The target is epoxyqueuosine reductase QueH from the Patescibacteria group, and the binder is a 70-residue minibinder.

Target sequence: MTKPKMLLHVCCGVCSAYVPEKLLPDYEVTVYFENSNLYPKNEFFKRLEAARVMAEKFNLPFITADYEPAKWYAEVRGLSHEPERGVRCVKCIAHRLDKTMSFAQNNDFSWTATTLSVSRRKNADQINALGFELAQKYKINFLGKDWKKENGEKISQNRAREAGIYRQNYCGCVYSLNTEKTTR

Starting binder sequence: NNDKYFSPKATAESLQEFFEEGSEEAEDFTKDVLKVLGKKRSKEIAKAAKKYPEELKKLKKLTDEYFKNQ

The structures and binding effects described here are all computed, not measured, and only experiments could confirm them.

With respect to the target, is a variant with N to S at position 1, E to Y at position 25, V to D at position 33 and K to D at position 35 predicted to bind more tightly than the parent sequence? N1, in the leading loop, has no steady contact. The other three sit on helix 2: E25 lies against the target's Y73, V33 against its Y39 and V174, and K35 hydrogen-bonds to its H81.

Prediction: No, binding is far weaker. The model no longer places the binder with confidence, so there are no new contacts to read. One likely problem is D33, which would put a charge where V33 met an aromatic ring and a valine. The parent sequence stays as it was.

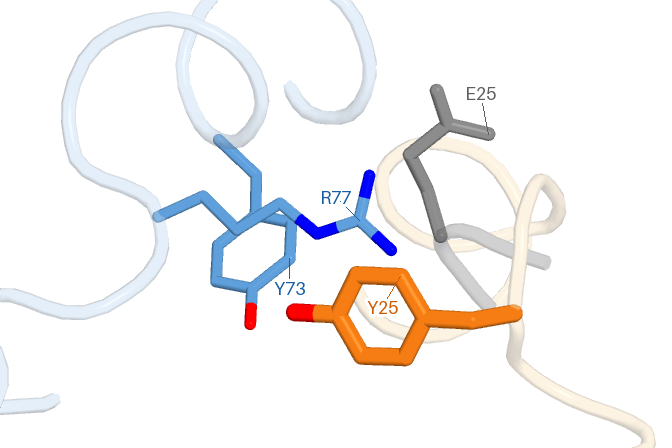
E to Y at position 25, laid onto the earlier design's pose near target residues Y73 and R77, with the old side chain gray, the new one orange and the target blue. Only one of the repeated predictions is pictured each time, with dashes for its possible hydrogen bonds; the text goes by what most predictions agree on, which may be fewer bonds.

Can you say whether the binder is predicted to attach better after E to V at position 25 and L to F at position 34? Both are on helix 2. E25 rests on the target's Y73, while L34 touches nothing on the target steadily.

Prediction: Yes, it attaches better. V25 now packs on both A70 and Y73, and F34 still makes no steady contact. A nonpolar side chain probably suits A70 and the ring of Y73 better than a charged one, though the two mutations came together. Both are carried into the parent sequence.

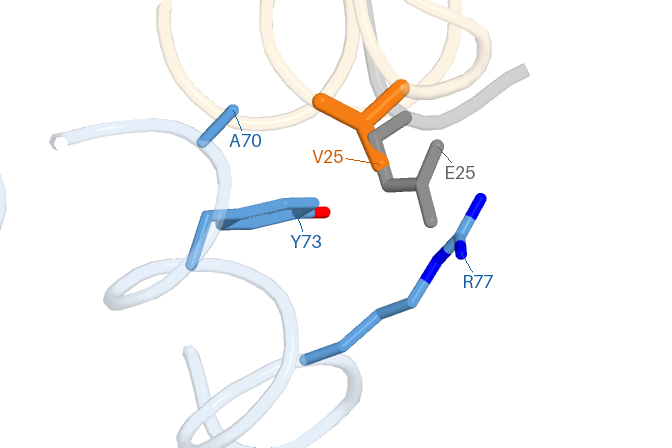
E to V at position 25, beside target residues A70, Y73 and R77.

Suppose S to V at position 14 and E to Q at position 17 were introduced, both on helix 1. What would happen to binding? S14 packs on the target's Y39 and P40, and its side chain hydrogen-bonds to the backbone of K41. E17 forms a salt bridge with K41.

Prediction: It would probably weaken, and by a lot. V14 packs on Y39, P40, K41 and P69, and Q17 rests on P69 and hydrogen-bonds to the backbone of Y67. More packing does not rescue the variant, perhaps because the hydrogen bond and the salt bridge at K41 are both gone. The parent sequence is unchanged.

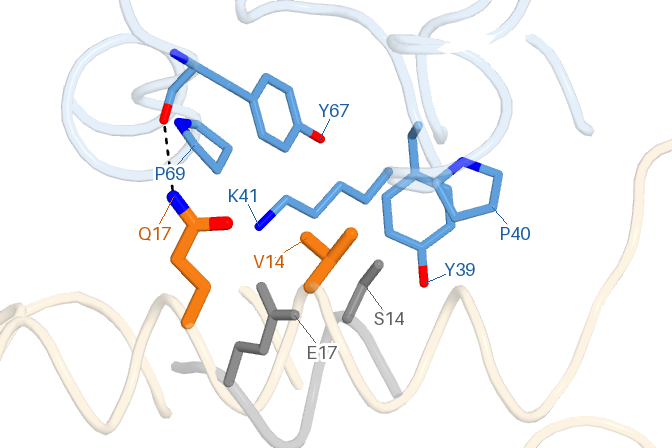
S to V at position 14 and E to Q at position 17, near target residues Y39, P40, K41, Y67 and P69.

Would T to I at position 11, K to E at position 43 and T to M at position 63 be a step backward? T11, on helix 1, only grazes the target's Y39 and P40. K43 on helix 3 and T63 on helix 4 have no steady contact.

Prediction: No, more like standing still. I11 packs on Y39 and P40, and its backbone hydrogen-bonds to Y39. Meanwhile N2 loses its contacts with Y170, S176 and L177, which may offset the gain. The mutations are not kept.

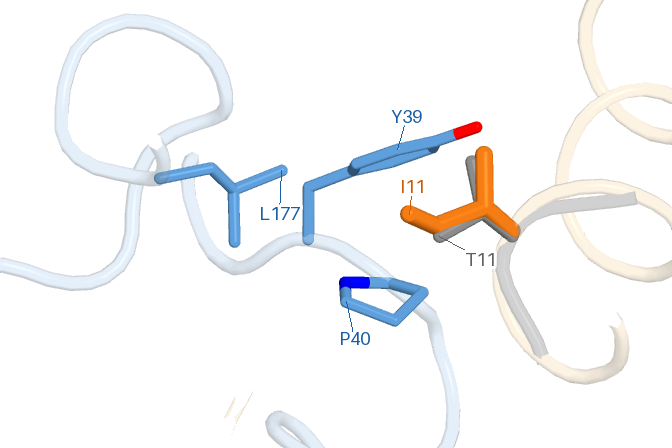
T to I at position 11, with target residues Y39, P40 and L177.

Is a variant with Y to F at position 5, T to H at position 11 and F to Y at position 29 predicted to bind the target more tightly than the parent sequence? Y5, in the leading loop, packs on Q168, N169 and Y170 and hydrogen-bonds to N169. T11 grazes Y39 and P40. F29, on helix 2, packs on Y39, Y73 and V174.

Prediction: No, binding is essentially unchanged. The whole binder shifts on the target. F5 loses its steady contacts, H11 packs on and hydrogen-bonds to Y39, and Y29 keeps all of F29's packing, plausibly because it is still a large aromatic. The parent sequence stays.

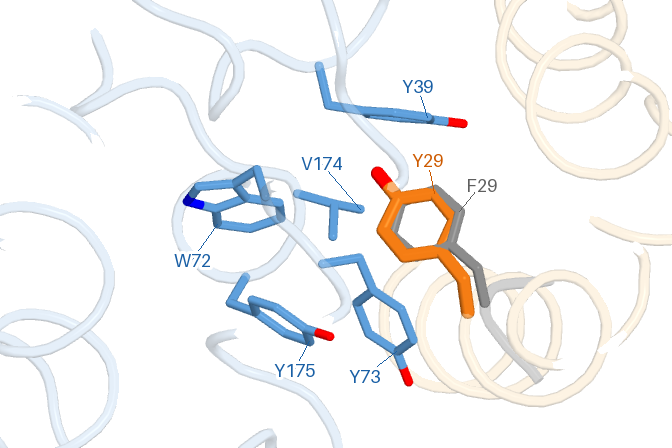
F to Y at position 29, among target residues Y39, W72, Y73, V174 and Y175.

After A to G at position 10 and E to K at position 17, is the binder expected to attach better than before? Both positions are on helix 1. A10 packs on the target's P40 and N42, and E17 pairs with K41 in a salt bridge.

Prediction: No, it attaches less well. G10 only brushes P40, and K17 turns to P69. Reversing the charge at position 17 sets like against like near K41, a probable cost, though the glycine may contribute too. The parent sequence is kept.

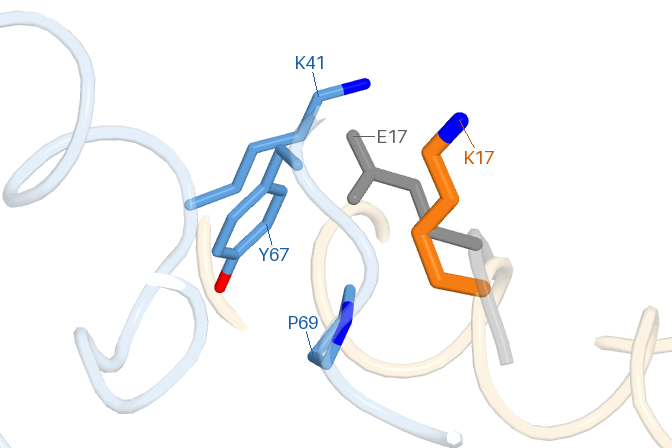
E to K at position 17, with the old binder laid onto the new pose, near target residues K41, Y67 and P69.

Suppose the binder took L to Y at position 15, V to H at position 33 and R to Q at position 41. How would binding respond? L15, on helix 1, packs on the target's Y39 and hydrogen-bonds to it through its backbone. V33 packs on V174. R41, on helix 3, hydrogen-bonds to the backbone of L177.

Prediction: It would probably weaken greatly. No trustworthy placement emerges, so the cause can't be traced to one mutation. H33 is more polar than valine, which may suit V174 poorly. The parent sequence stands.

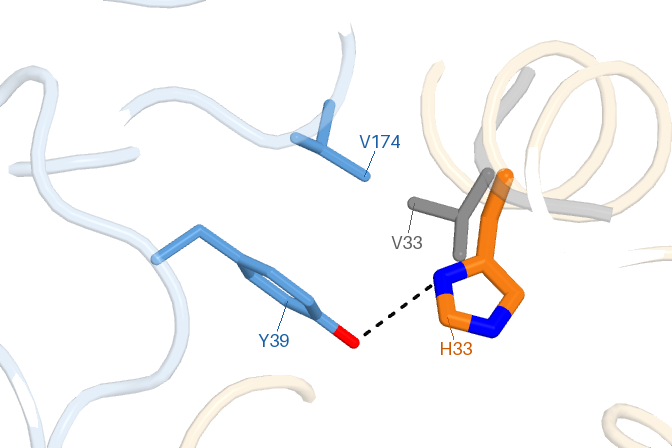
V to H at position 33, near target residues Y39 and V174.

Would D to A at position 3, S to V at position 23, D to Y at position 28 and R to Y at position 41 set this binder back? D3, in the loop, has no steady contact, and S23, near the start of helix 2, barely meets A70. D28 packs on the target's R77 and forms a salt bridge with it, while R41 hydrogen-bonds to the backbone of L177.

Prediction: Yes, binding worsens markedly. The binder has no reliable placement. Tyrosine cannot replace the negative charge that D28 offers R77, a likely part of the loss. Nothing is carried forward.

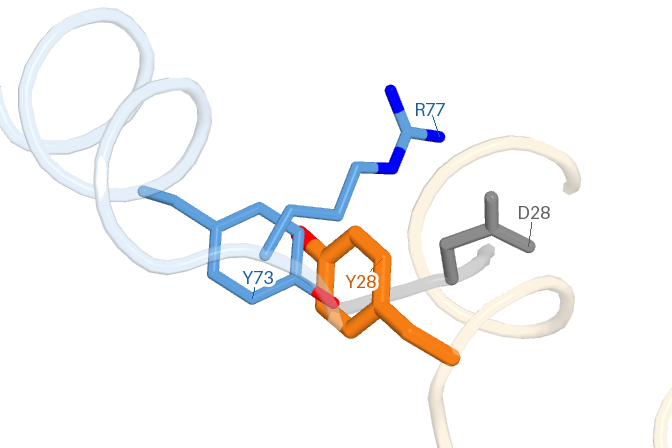
D to Y at position 28, laid onto the earlier design's pose near target residues Y73 and R77.

Is tighter binding to the target expected from S to D at position 14, F to H at position 29 and K to Y at position 35? S14 packs on Y39 and P40 and hydrogen-bonds to the backbone of K41. F29 packs on Y39, Y73 and V174. K35 has no steady contact in the current parent sequence.

Prediction: No, binding is far weaker, again without a dependable pose. H29 is smaller and more polar than phenylalanine, so it may fill this largely nonpolar spot less well. The parent sequence is unchanged.

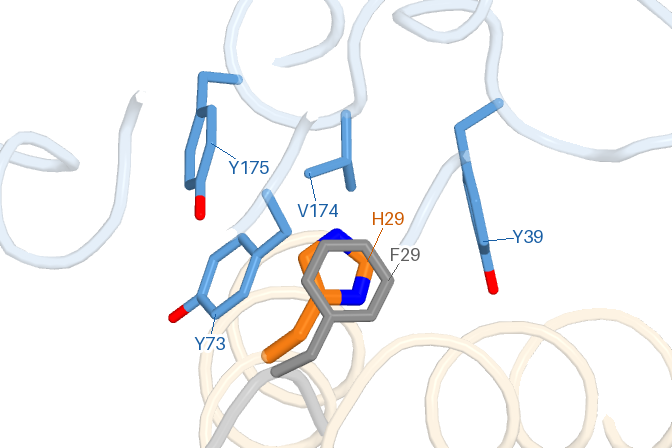
F to H at position 29, among target residues Y39, Y73, V174 and Y175.

Is the binder predicted to attach better after T to I at position 11, S to P at position 23, K to E at position 43 and L to Q at position 56? T11 skims Y39 and P40, and S23 skims A70. K43 and L56, on helices 3 and 4, have no steady contact with the target.

Prediction: Yes, it attaches better. I11 packs on Y39 and P40 with a backbone hydrogen bond to Y39, while P23, E43 and Q56 touch nothing steadily. Elsewhere, E17 now packs on K41, F18 on Y73 and E21 on E68, but N2 and Y5 lose some contacts. The contacts don't show which mutation matters. All four join the parent sequence.

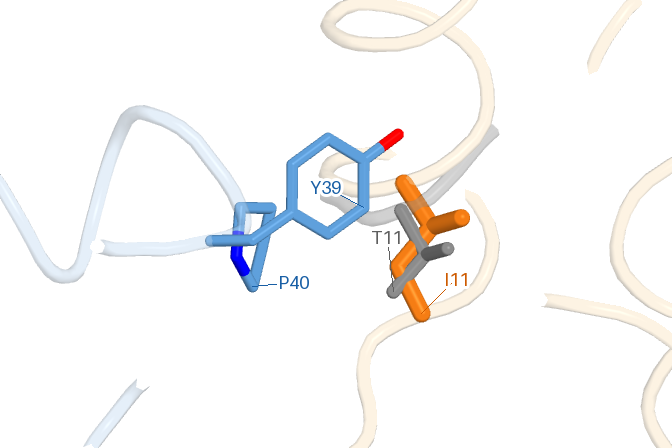
T to I at position 11, against target residues Y39 and P40.

Suppose N to D at position 2, Y to F at position 5, E to V at position 17 and V to A at position 33 were made together. What then? N2 lightly touches the target's tail from L177 to K181. Y5 packs on Y170 and hydrogen-bonds to N169, E17 packs on and salt-bridges K41, and V33 brushes V174.

Prediction: Binding would probably weaken severely. D2 brushes T182 and T183, F5 brushes P40 and N42, V17 packs on P69, and A33 still only brushes V174. Losing the charge pair with K41 is a plausible contributor. The parent sequence remains.

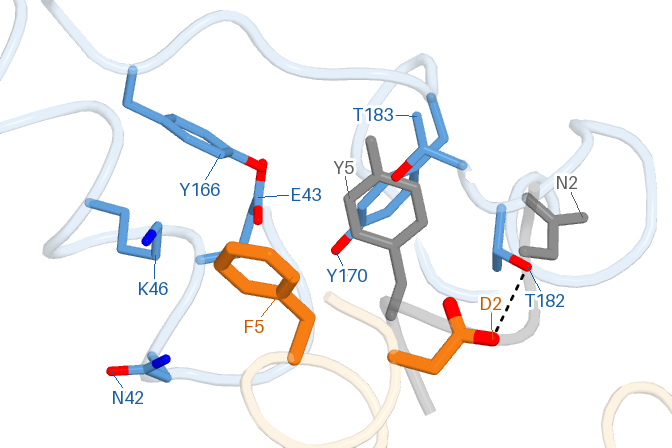
Y to F at position 5 and N to D at position 2, near target residues N42, E43, K46, Y166, Y170, T182 and T183.

Would E to K at position 44, E to Q at position 55 and T to M at position 63 be a step backward? The first is on helix 3, the others on helix 4, and none of the old residues touches the target steadily.

Prediction: No, a step forward. The new residues make no steady contact either, and V36 even loses a backbone hydrogen bond to N178. The contacts do not explain the improvement. The parent sequence now includes all three.

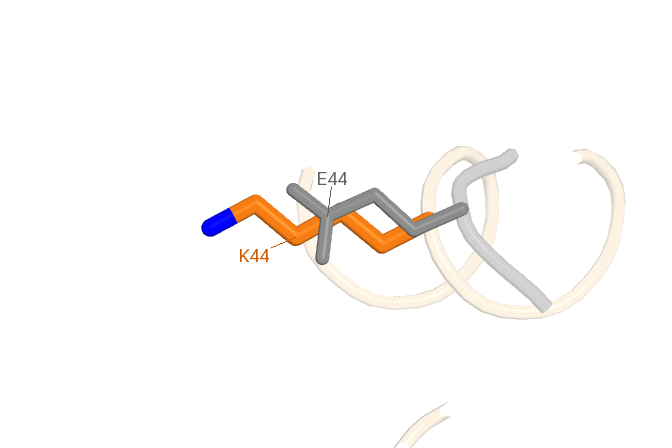
E to K at position 44, with no target residue close enough to be drawn.

With D to L at position 3, A to Y at position 10, E to R at position 24 and D to N at position 28, is the variant predicted to bind more tightly than the parent sequence? D3 brushes T179, A10 packs on P40, and E24 brushes R77. D28 packs on Y73, hydrogen-bonds to it through its backbone, and salt-bridges R77.

Prediction: No, binding is far weaker. Y10 packs on P40 and N42, while L3 and R24 have no steady contact. N28 keeps its contacts with Y73 but loses the salt bridge, which probably hurts. The parent sequence is retained.

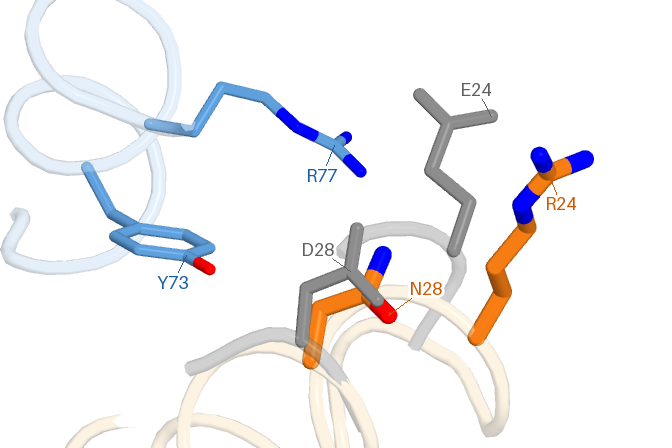
D to N at position 28 and E to R at position 24, near target residues Y73 and R77.

Is the binder expected to attach better with A to S at position 10 and L to P at position 15? A10 packs on P40. L15, midway along helix 1, packs on Y39 and hydrogen-bonds to it through its backbone.

Prediction: No, it attaches much less well. S10 barely reaches P40 and N42, and P15 loses steady contact. Proline fits poorly in the middle of a helix, so it may disturb helix 1; E21, further along, also loses its contacts with E68, A70 and K71. The parent sequence stays.

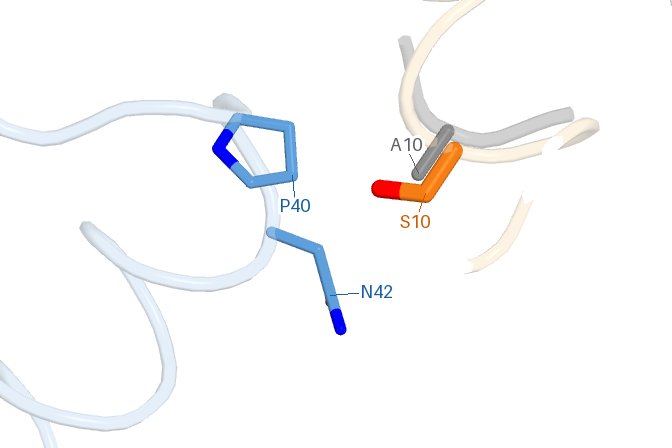
A to S at position 10, near target residues P40 and N42.

Suppose E to L at position 21 and L to T at position 37 were introduced. What would happen to binding? E21, on helix 1, packs on E68 and A70, and its side chain hydrogen-bonds to the backbone of A70 and K71. L37, on helix 2, packs on L177.

Prediction: It would probably weaken a great deal, with no clear placement left. Leucine's side chain cannot form E21's hydrogen bonds, and threonine offers L177 a smaller, more polar partner; either could matter. The parent sequence is unchanged.

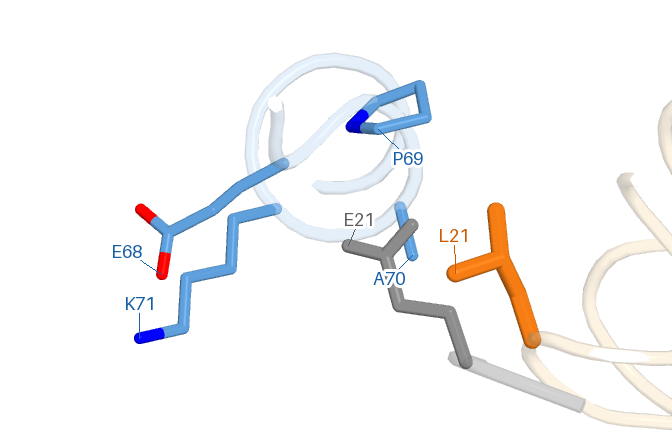
E to L at position 21, near target residues E68, P69, A70 and K71.

Would D to H at position 3, E to W at position 17, D to M at position 28 and V to F at position 33 be a setback? D3 brushes T179 and V33 brushes V174. E17 salt-bridges K41, and D28 salt-bridges R77 while packing on Y73.

Prediction: Yes, binding worsens sharply, and the pose is lost. Two acidic residues facing basic partners disappear at once, a likely cause, although the mutations can't be separated. The parent sequence is kept.

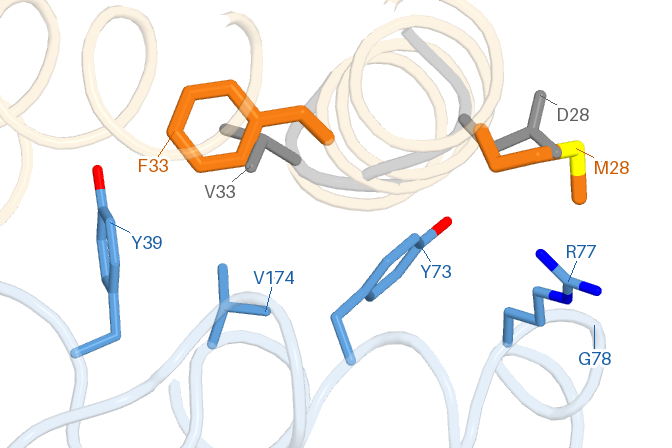
D to M at position 28 and V to F at position 33, near target residues Y39, Y73, R77, G78 and V174.

The best design is therefore the parent sequence carrying T11I, S23P, E25V, L34F, K43E, E44K, E55Q, L56Q and T63M. It is predicted to bind far better than the start, with a confident modelled interface.

Final binder sequence: NNDKYFSPKAIAESLQEFFEEGPEVAEDFTKDVFKVLGKKRSEKIAKAAKKYPEQQKKLKKLMDEYFKNQ

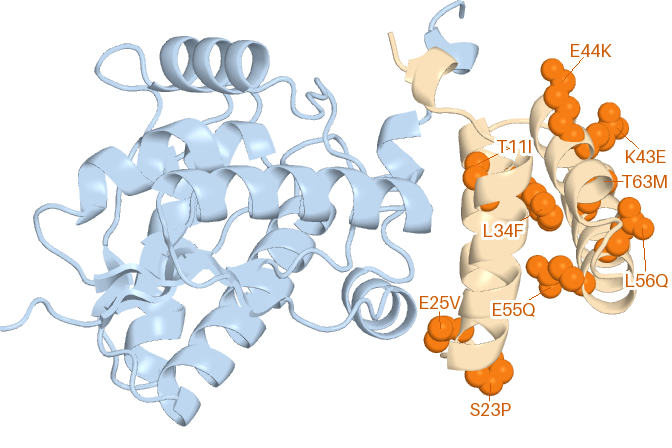
The whole final complex, with the target pale blue, the binder pale orange and the side chains that differ from the start shown as orange spheres.

What does this target want from a binder? The predictions favor acidic residues facing its basic ones: E17 for K41 and D28 for R77. Every replacement tried at either position came in a losing variant, though always with other mutations. They also favor keeping E21 and S14, whose side chains hydrogen-bond to the target's backbone.

Around Y39, Y73 and V174, nonpolar side chains seem to suit best: L15, a large aromatic at position 29, and V33, whose replacements by D, H, A and F all came in losing variants. V25 suits A70 and Y73, I11 suits Y39 and P40, and L37 suits L177. Position 10 seems best left as alanine, since G, S and Y all appeared in losing variants. Position 5 is less clear: phenylalanine appeared once in a neutral variant and once in a poor one.

The things to avoid, by these predictions, are lost or reversed charges opposite K41 and R77, strongly polar or charged groups in the nonpolar patch, and proline in the middle of helix 1. Helices 3 and 4 tolerate some changes away from the target, and some may help, for reasons the contacts do not reveal.